The target is a thioesterase from Alphaproteobacteria.

Target sequence: MVLPLGKPMLEMVVGADWLDELDHVSFLQHQRMADRATEILWRNAGGPPFTAASPTALVMIDVRARYARELRLDETVAVHTRVTKVDHRRLWLTHSLVCEGAVATTVDILALCFDAGKRRAALWPEAMMEKFQHWSVGSATVEP

Starting minibinder sequence: GFEFRFAFGPMGFDGFVELLKKVAENGDEKAKKELVENNRIIDPDKTDEELEEHVEKMAKFMLR

Predicted starting complex, target first:
């Protein structure tokens, strides 16, 4: 597995609030870390807050998470995000959760642009599309 | 390591978690149906029963 280069989209220390009652970081929490990185990418692209009337939102239509190791209290997790492809209404992302020099979890996402108010697929606004296209060149790690 | 595949809708991650909790805690049929429809996109050839089994497994597994 090739380690990502560059500045991570998100870096955090696993605090006690990420543990369940068995002192375990559940797989849901790995996905939550990836989701936070998606939110940062979205804001940096100029995406609006998600509301029931939002004309531009994301639907995660195919998420594939591969878990290679557990995350533990006090570990530092870096989330690196790449835009691997984009078209007029879809966005392909990869998040790599890196801990202690190794990829702990990879999350591959296909997302669809969605008009929440009309409840149908939509096209990316031009400015957002330009950002996604720029980031997709060479599938480089996107920096915050 | 292992791989898990899923989909979730425009309610965002917190909305997805709420649907999972309703299925796991209450067996909520409306929540289950919504998760099934979201995940049908990935596997259009699966039966409703196969998708329901997947949704139930997802709820158990991710909410530990």
């Amino acid at each position: 597995m090739v380690l990502p280069l560059g500045k991570p989209m998100l870096e955090m220390v696993v605090g006690a609030d990420w543990l369940d009652e068995l002192d375990h970081v559940s797989f849901l929490q790995h996905q939550r870390m990836a989701d936070r990185a998606t939110e940062i990418l979205w804001r940096n692209a100029g995406g609006p807050p998600f509301t029931a009337a939002s004309p531009t939102a994301l639907v995660m239509i195919d998420v594939r998470a591969r878990y290679a190791r557990e995350l533990r209290l006090d570990e530092t997790v870096a989330v690196h995000t790449r835009v691997t492809k984009v078209d007029h209404r879809r966005l392909w992302l990869t998040h790599s959760l890196v801990c202690e020099g190794a990829v702990a979890t990879t999350v591959d996402i296909l997302a669809l642009c969605f008009d929440a108010g009309k409840r149908r697929a939509a096209l990316w606004p031009e400015a957002m599309m330009e950002k996604f296209q720029h980031w997709s060149v060479g599938s480089a790690t996107v920096e915050p | 390591g292992f791989e898990f595949r899923f989909a979730f809708g425009p309610m965002g991650f917190d909305g997805f978690v709420e649907l999972l909790k309703k299925v796991a805690e209450n067996g909520d049929e409306k929540a289950k149906k919504e998760l099934v429809e979201n995940n049908r996109i990935i596997d259009p050839d699966k039966t409703d029963e196969e998708l329901e089994e997947h949704v139930e497994k997802m709820a158990k597994f991710m909410l530990r």

All structures were generated by modelling, and the effects on binding were predicted from their interfaces rather than measured.

Trial 1 introduced E3I and M62Y into the starting binder and was predicted to diminish binding greatly. Binder E3, on the first strand, had only grazed the target, while M62, on helix 3, had rested against target L28. The variant could not be placed reliably on the target, so there were no new contacts to interpret. The starting design remained the running best.

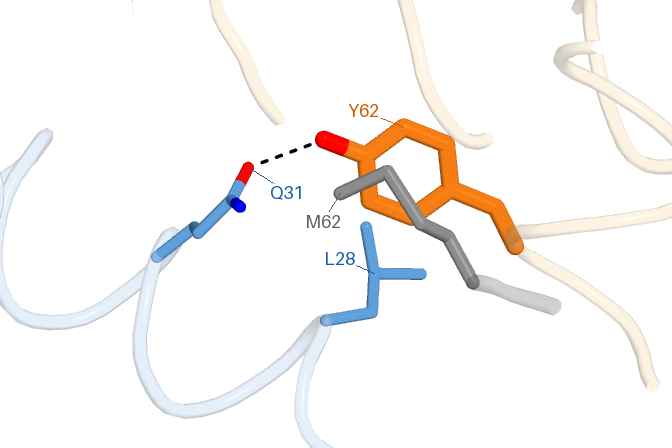
Binder M62Y is shown with target L28 and Q31, with the old side chain in gray, the new one in orange and target residues in blue. Here and below, any dashes link polar atoms that lie close in one sampled model; the text follows the consensus of the predictions, so the two can differ.

Trial 2 combined binder R5L, F8V, I42E and R64W, and the modelled interaction got weaker. Leucine at strand position 5 gave up a salt bridge to target D62, and glutamate at position 42, on helix 2, lost its predecessor's packing against that same acidic residue. In the loop after the strand, the small V8 still touched target M60 but no longer reached V63. These losses probably outweighed the gains, which included binder W64 lying against target H24 and F27.

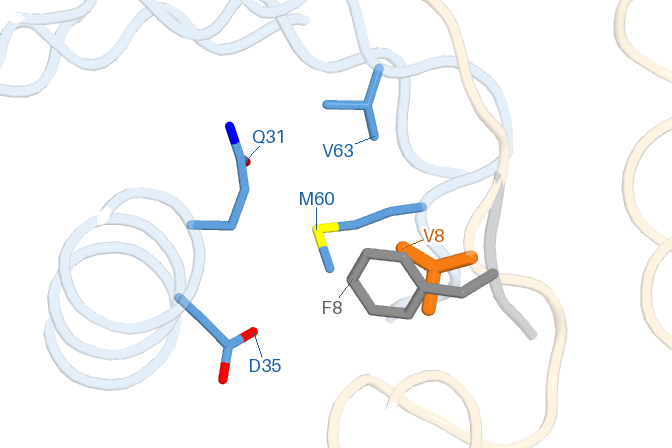
Binder F8V is shown with target Q31, D35, M60 and V63.

In trial 3, binder F13Y and R64E were predicted to destabilize the complex severely. F13, on helix 1, had nestled among target L28, Q31, R32 and D35, whereas the binder's terminal arginine had made little contact. A tyrosine hydroxyl may be hard to accommodate in that site, but no dependable bound arrangement emerged to test the idea.

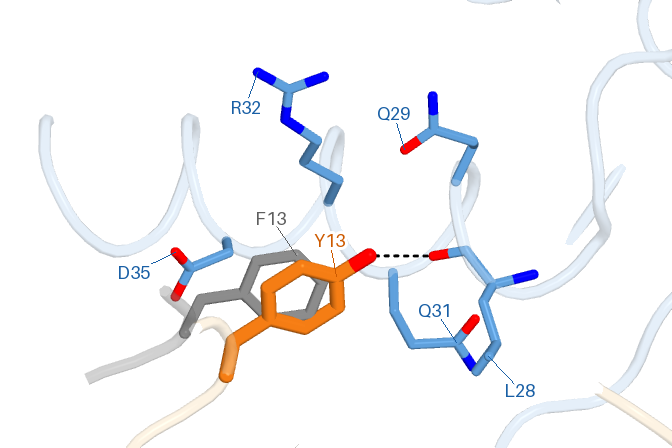
Binder F13Y appears among target L28, Q29, Q31, R32 and D35.

With G1N, G15R and E18A in trial 4, the modelled interaction became much weaker. Binder G1 had only brushed target Y67 and A68, and the two helix 1 residues had made no lasting contact. The variant's position on the target was uncertain, and the old contacts did not explain why.

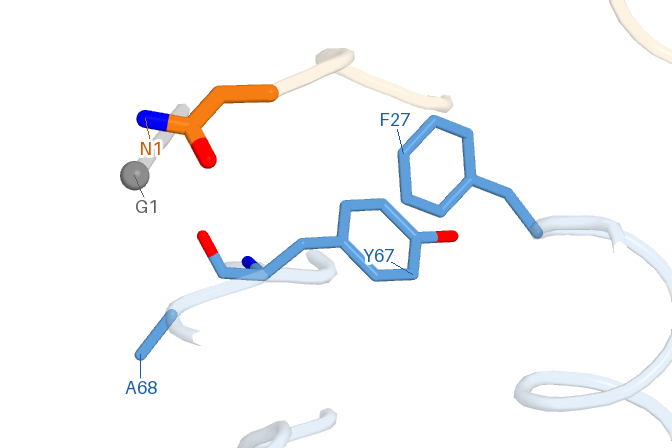
Binder G1N, with the variant laid onto the earlier design's pose, is shown near target F27, Y67 and A68.

Trial 5 paired F2I with M62F and was predicted to boost binding. On the strand, I2 preserved both the packing against target F27 and the backbone hydrogen bond to target Y67. The visible gain lay on helix 3: methionine had touched target L28, but phenylalanine spanned F27, L28 and Q31. A broad, rigid ring plausibly covered this largely hydrophobic patch better than a flexible chain, although neither mutation was tested alone. Both were carried into the new running best.

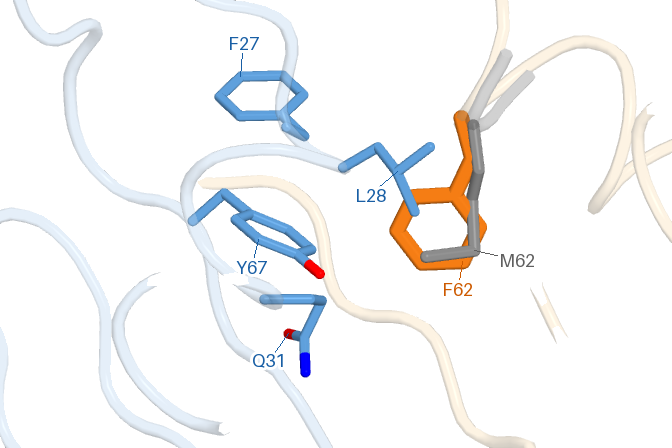
Binder M62F is shown with target F27, L28, Q31 and Y67.

Trial 6 made I2F, I41R, H54Q and F62M, which were predicted to diminish binding sharply. Binder positions 41 and 54 had no persistent target contact before or after, and the other mutations undid trial 5. F2 added packing against target Y67, but M62 let go of target F27 and Q31 while staying against L28. The result was consistent with a preference for the I2 and F62 pair.

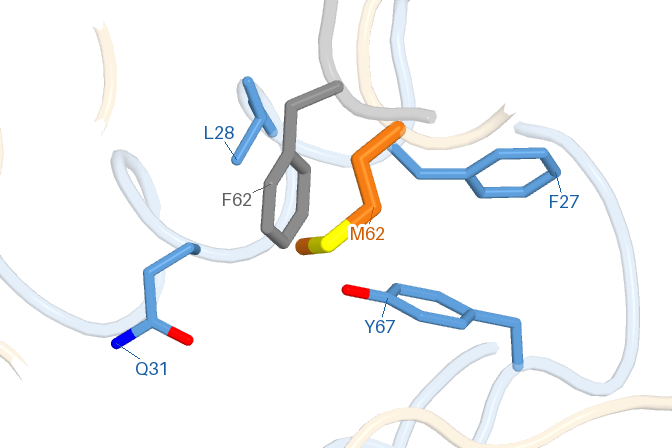
Binder F62M appears beside target F27, L28, Q31 and Y67.

F4L, F13L and F62M, in trial 7, were predicted to destabilize the complex. Binder L4 kept the strand's backbone hydrogen bond to target A65 and added contact with Y67. However, L13 retained target R32 and D35 without reaching L28 or Q31, and M62 made backbone hydrogen bonds in place of the ring's broad packing. Thinner coverage by both helices was a likely cause.

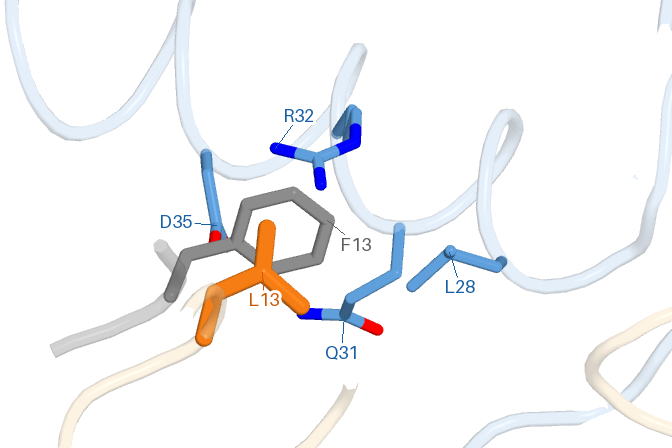
Binder F13L is shown with target L28, Q31, R32 and D35.

In trial 8, I2M and G9A made the modelled interaction far weaker. Binder M2 held the backbone bond to target Y67 but lost F27, and binder F62 slipped away from target Q31. In the loop, A9 gained packing against target V59 and a backbone bond to M60, evidently without compensating. Glycine permits backbone shapes that are costly for other residues, so loop strain may also have contributed.

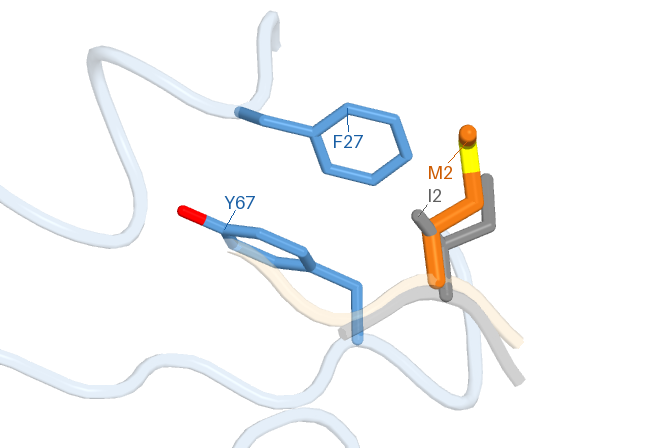
Binder I2M appears next to target F27 and Y67.

Trial 9, with R5S and A7T, was predicted to diminish binding greatly. Binder T7 added a hydrogen bond to the backbone of target I61, but the short, neutral S5 could not replace the salt bridge to target D62. Binder F62 also lost touch with target Q31. As in trial 2, removal of R5 accompanied a setback, suggesting that its charge pairing was valuable despite the nearby positive charge of target R64.

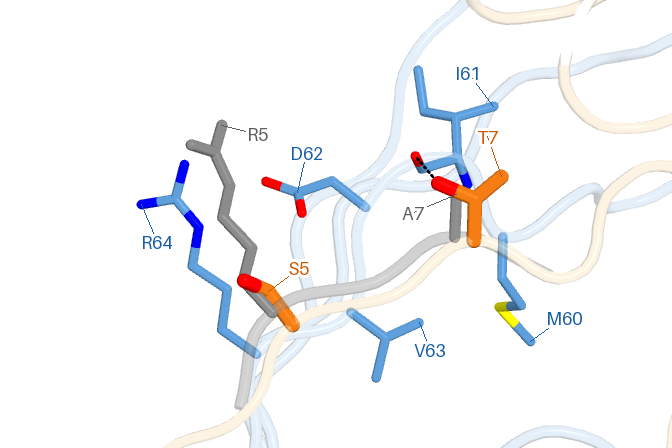
Binder R5S and A7T are shown along target M60 through R64.

Trial 10 brought together I2F, G15R and E37K and was predicted to destabilize the complex substantially. Binder R15 had no regular partner on the target, and K37, on helix 2, only skimmed target R119. F2 again reached target Y67, while binder F62 lost target Q31. A ring at position 2 might disturb helix 3, which shares the patch around target F27, but the added positive charges could also have mattered.

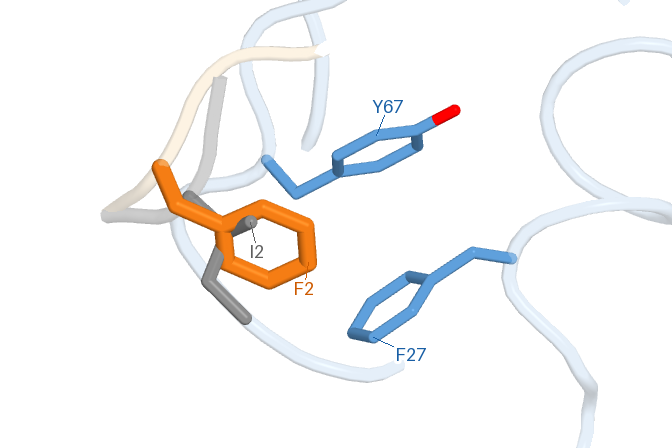
Binder I2F is shown with target F27 and Y67.

After F8Y, D14Y and F61L in trial 11, the modelled interaction was much weaker. Binder Y8 gained a hydrogen bond to target Q31. Against that, Y14 abolished the salt bridge from helix 1 to target R32, and L61, on helix 3, gave up most of the contact that phenylalanine had made with target F27 and Y67. The new bond probably could not repay the loss of both charge pairing and aromatic packing.

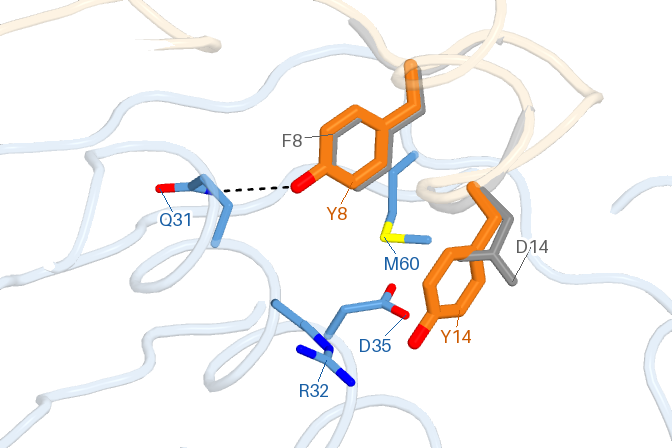
Binder F8Y and D14Y appear with target Q31, R32, D35 and M60.

Trial 12 tested F13Y with F61M, and the pair was predicted to diminish binding severely. The mutations altered the ring lying against the target helix from L28 to D35 and removed one touching target F27 and Y67. No trustworthy bound structure resulted. The echo of trial 3 cast further suspicion on Y13, though it had a companion mutation each time.

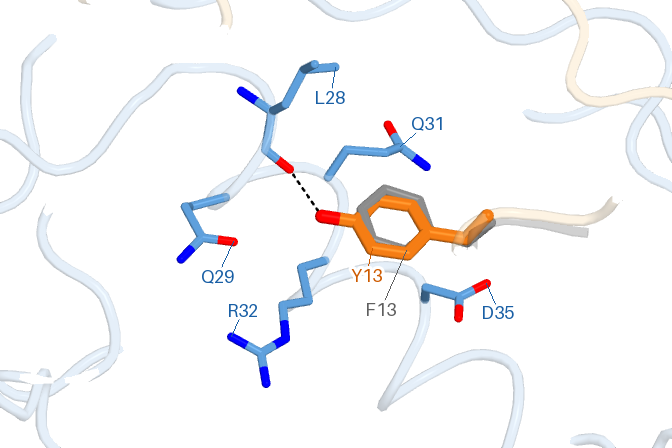
Binder F13Y is shown with target L28, Q29, Q31, R32 and D35.

In trial 13, E3I, F8L, F13S and F62H were predicted to destabilize the complex greatly. In the running best, binder E3 formed a salt bridge with target R66, F8 lay against target M60, and F13 and F62 both covered target L28 and Q31. The variant had no reliable placement, perhaps because so much hydrophobic surface and a charge pair were removed together.

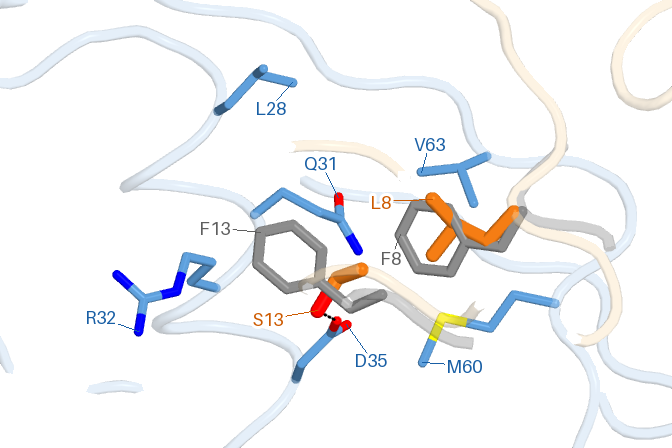
Binder F13S and F8L appear with target L28, Q31, R32, D35, M60 and V63.

Trial 14 introduced F4M and F62I, and the modelled interaction weakened. Binder M4 preserved the backbone bond to target A65, which needs no particular side chain. I62 touched target L28 but fell short of F27 and Q31. Although binder F6 picked up contact with target L28, the result suggested that position 62 needed the reach of a ring as well as hydrophobicity.

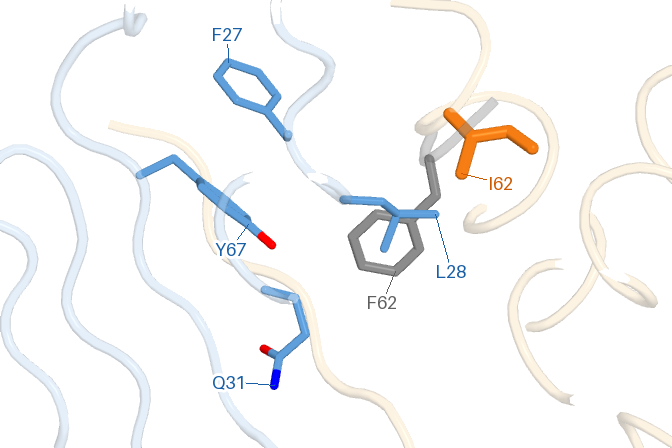
Binder F62I is shown with target F27, L28, Q31 and Y67.

Trial 15 combined G1S, F4I, F13L and L63F, which were predicted to stabilize the complex. Both ends of the binder engaged more closely, S1 with target R66 and A68, and F63 with target L28. I4, whose branched side chain suits a strand, kept the bond to target A65. Binder G9 gained a backbone bond to target M60, and F62 exchanged target Q31 for Y67.

L13 covered less than phenylalanine had, touching target Q31 and R32. Its cost, if any, may have been offset here because F62 was still present, unlike in trial 7, and F63 helped cover target L28. All four mutations entered the running best.

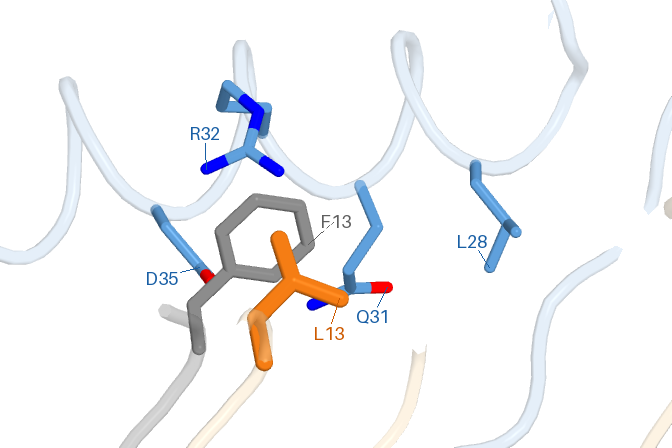
Binder F13L appears beside target L28, Q31, R32 and D35.

With F8I and V17A in trial 16, the modelled interaction got stronger. Binder I8 retained target Q31 and M60 and added V63, suggesting a good fit to this hydrophobic part of the target strand. A17, on helix 1, largely withdrew from target L28, but binder L13 now reached it. Binder P10 also met target V59, and F62 formed a backbone hydrogen bond to target S26. The smaller side chains may have let the binder settle differently, and both were kept.

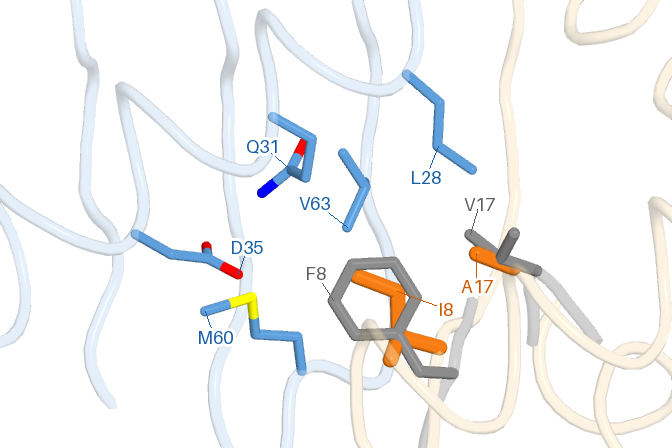
Binder F8I and V17A are shown with target L28, Q31, D35, M60 and V63.

D14E, E18K and D43F, in trial 17, were predicted to boost binding. The longer E14 maintained the salt bridge to target R32, while K18 and the loop residue F43 made no sustained target contact. Packing shifted nearby, with binder A17 gaining target L28 and L13 trading it for target D35. The contacts gave no clear explanation. Glutamate favors helices more than aspartate does and could pair with K18 a turn away, so a steadier helix 1 was one possibility. This variant became the running best.

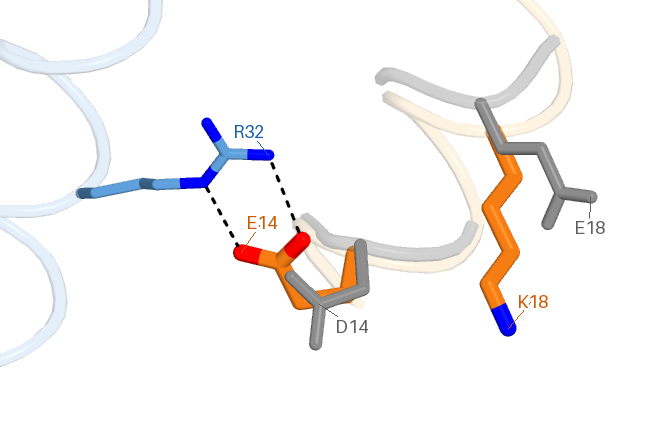
Binder D14E and E18K are shown with target R32.

Trial 18 made I4L, A7F, I8E and P10E and left predicted binding essentially unchanged. Binder L4 reproduced the contacts of isoleucine, F7 leaned on target I61, and E10 lost target V59 but formed a salt bridge with R119. E8 still lay against target M60 and V63, yet put a negative charge near target D35. Gains and penalties may have cancelled, and the mutations were not carried forward.

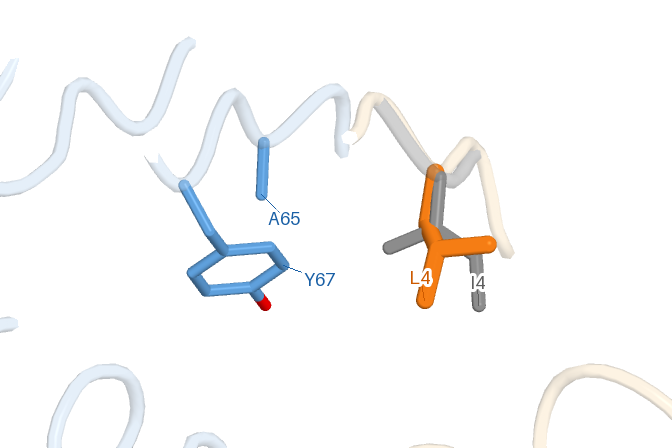
Binder I4L appears next to target A65 and Y67.

In trial 19, S1W, G9M, F61L and F62L were predicted to destabilize the complex severely. Binder W1 added contacts with target M1 and R66, and M9 with target I61. On helix 3, however, L61 lost target Y67, and L62 lost its packing against target L28 and its bond to S26. Removal of the rings again accompanied a poorer prediction, although replacing G9 might also have been costly, as in trial 8.

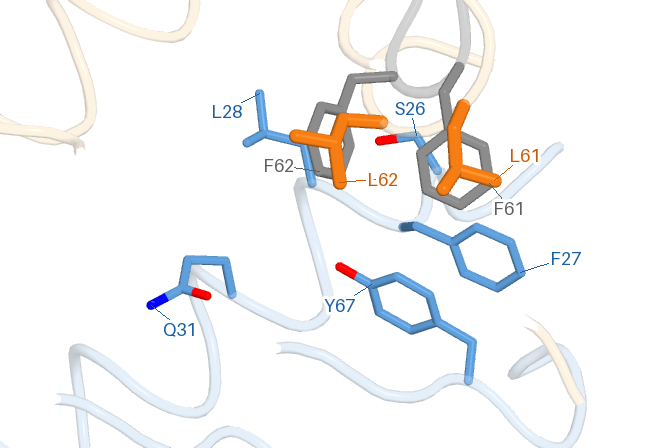
Binder F62L and F61L are shown with target S26, F27, L28, Q31 and Y67.

The best design overall came from trial 17 and was predicted to bind far better than the start, with a confidently modelled interface. It carried G1S, F2I, F4I, F8I, F13L, D14E, V17A, E18K, D43F, M62F and L63F.

Final sequence: SIEIRFAIGPMGLEGFAKLLKKVAENGDEKAKKELVENNRIIFPDKTDEELEEHVEKMAKFFFR

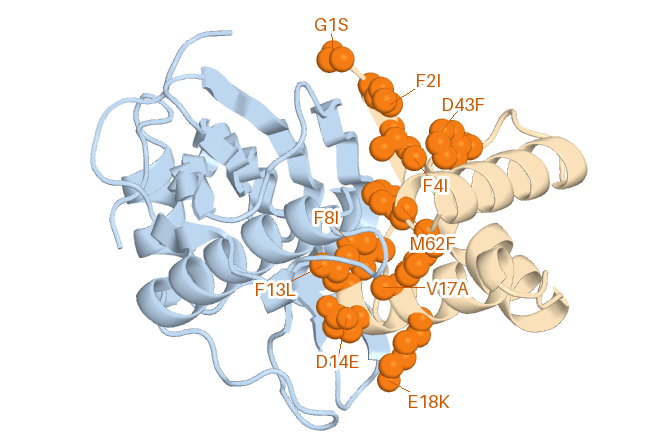
The whole final complex is shown with the target in pale blue, the binder in pale orange and the side chains that differ from the start as orange spheres.

The predictions favored a binder that paired with the target's strand, using backbone hydrogen bonds from binder positions 2, 4 and 6 to target Y67, A65 and V63, and from positions 8 and 9 to target M60. Isoleucine was the preferred residue at position 2, while position 4 accepted several hydrophobic side chains. Binder F6, I8 and P10 covered the nonpolar surface formed by target V63, M60, V59 and F114. Complementary charges accompanied this packing: binder E3 with target R66, R5 with target D62, and an acid at position 14 with target R32.

Against the target helix, the predictions favored leucine or phenylalanine at binder position 13 and a cluster of phenylalanines at 61 to 63 over target F27, L28 and the neighboring Y67. They disfavored designs that replaced F61 or F62, put tyrosine or serine at position 13, removed the charge at 5 or 14, or enlarged G9. Because every trial changed several residues, these preferences were inferred from combinations, and the most often repeated was for phenylalanine at binder position 62.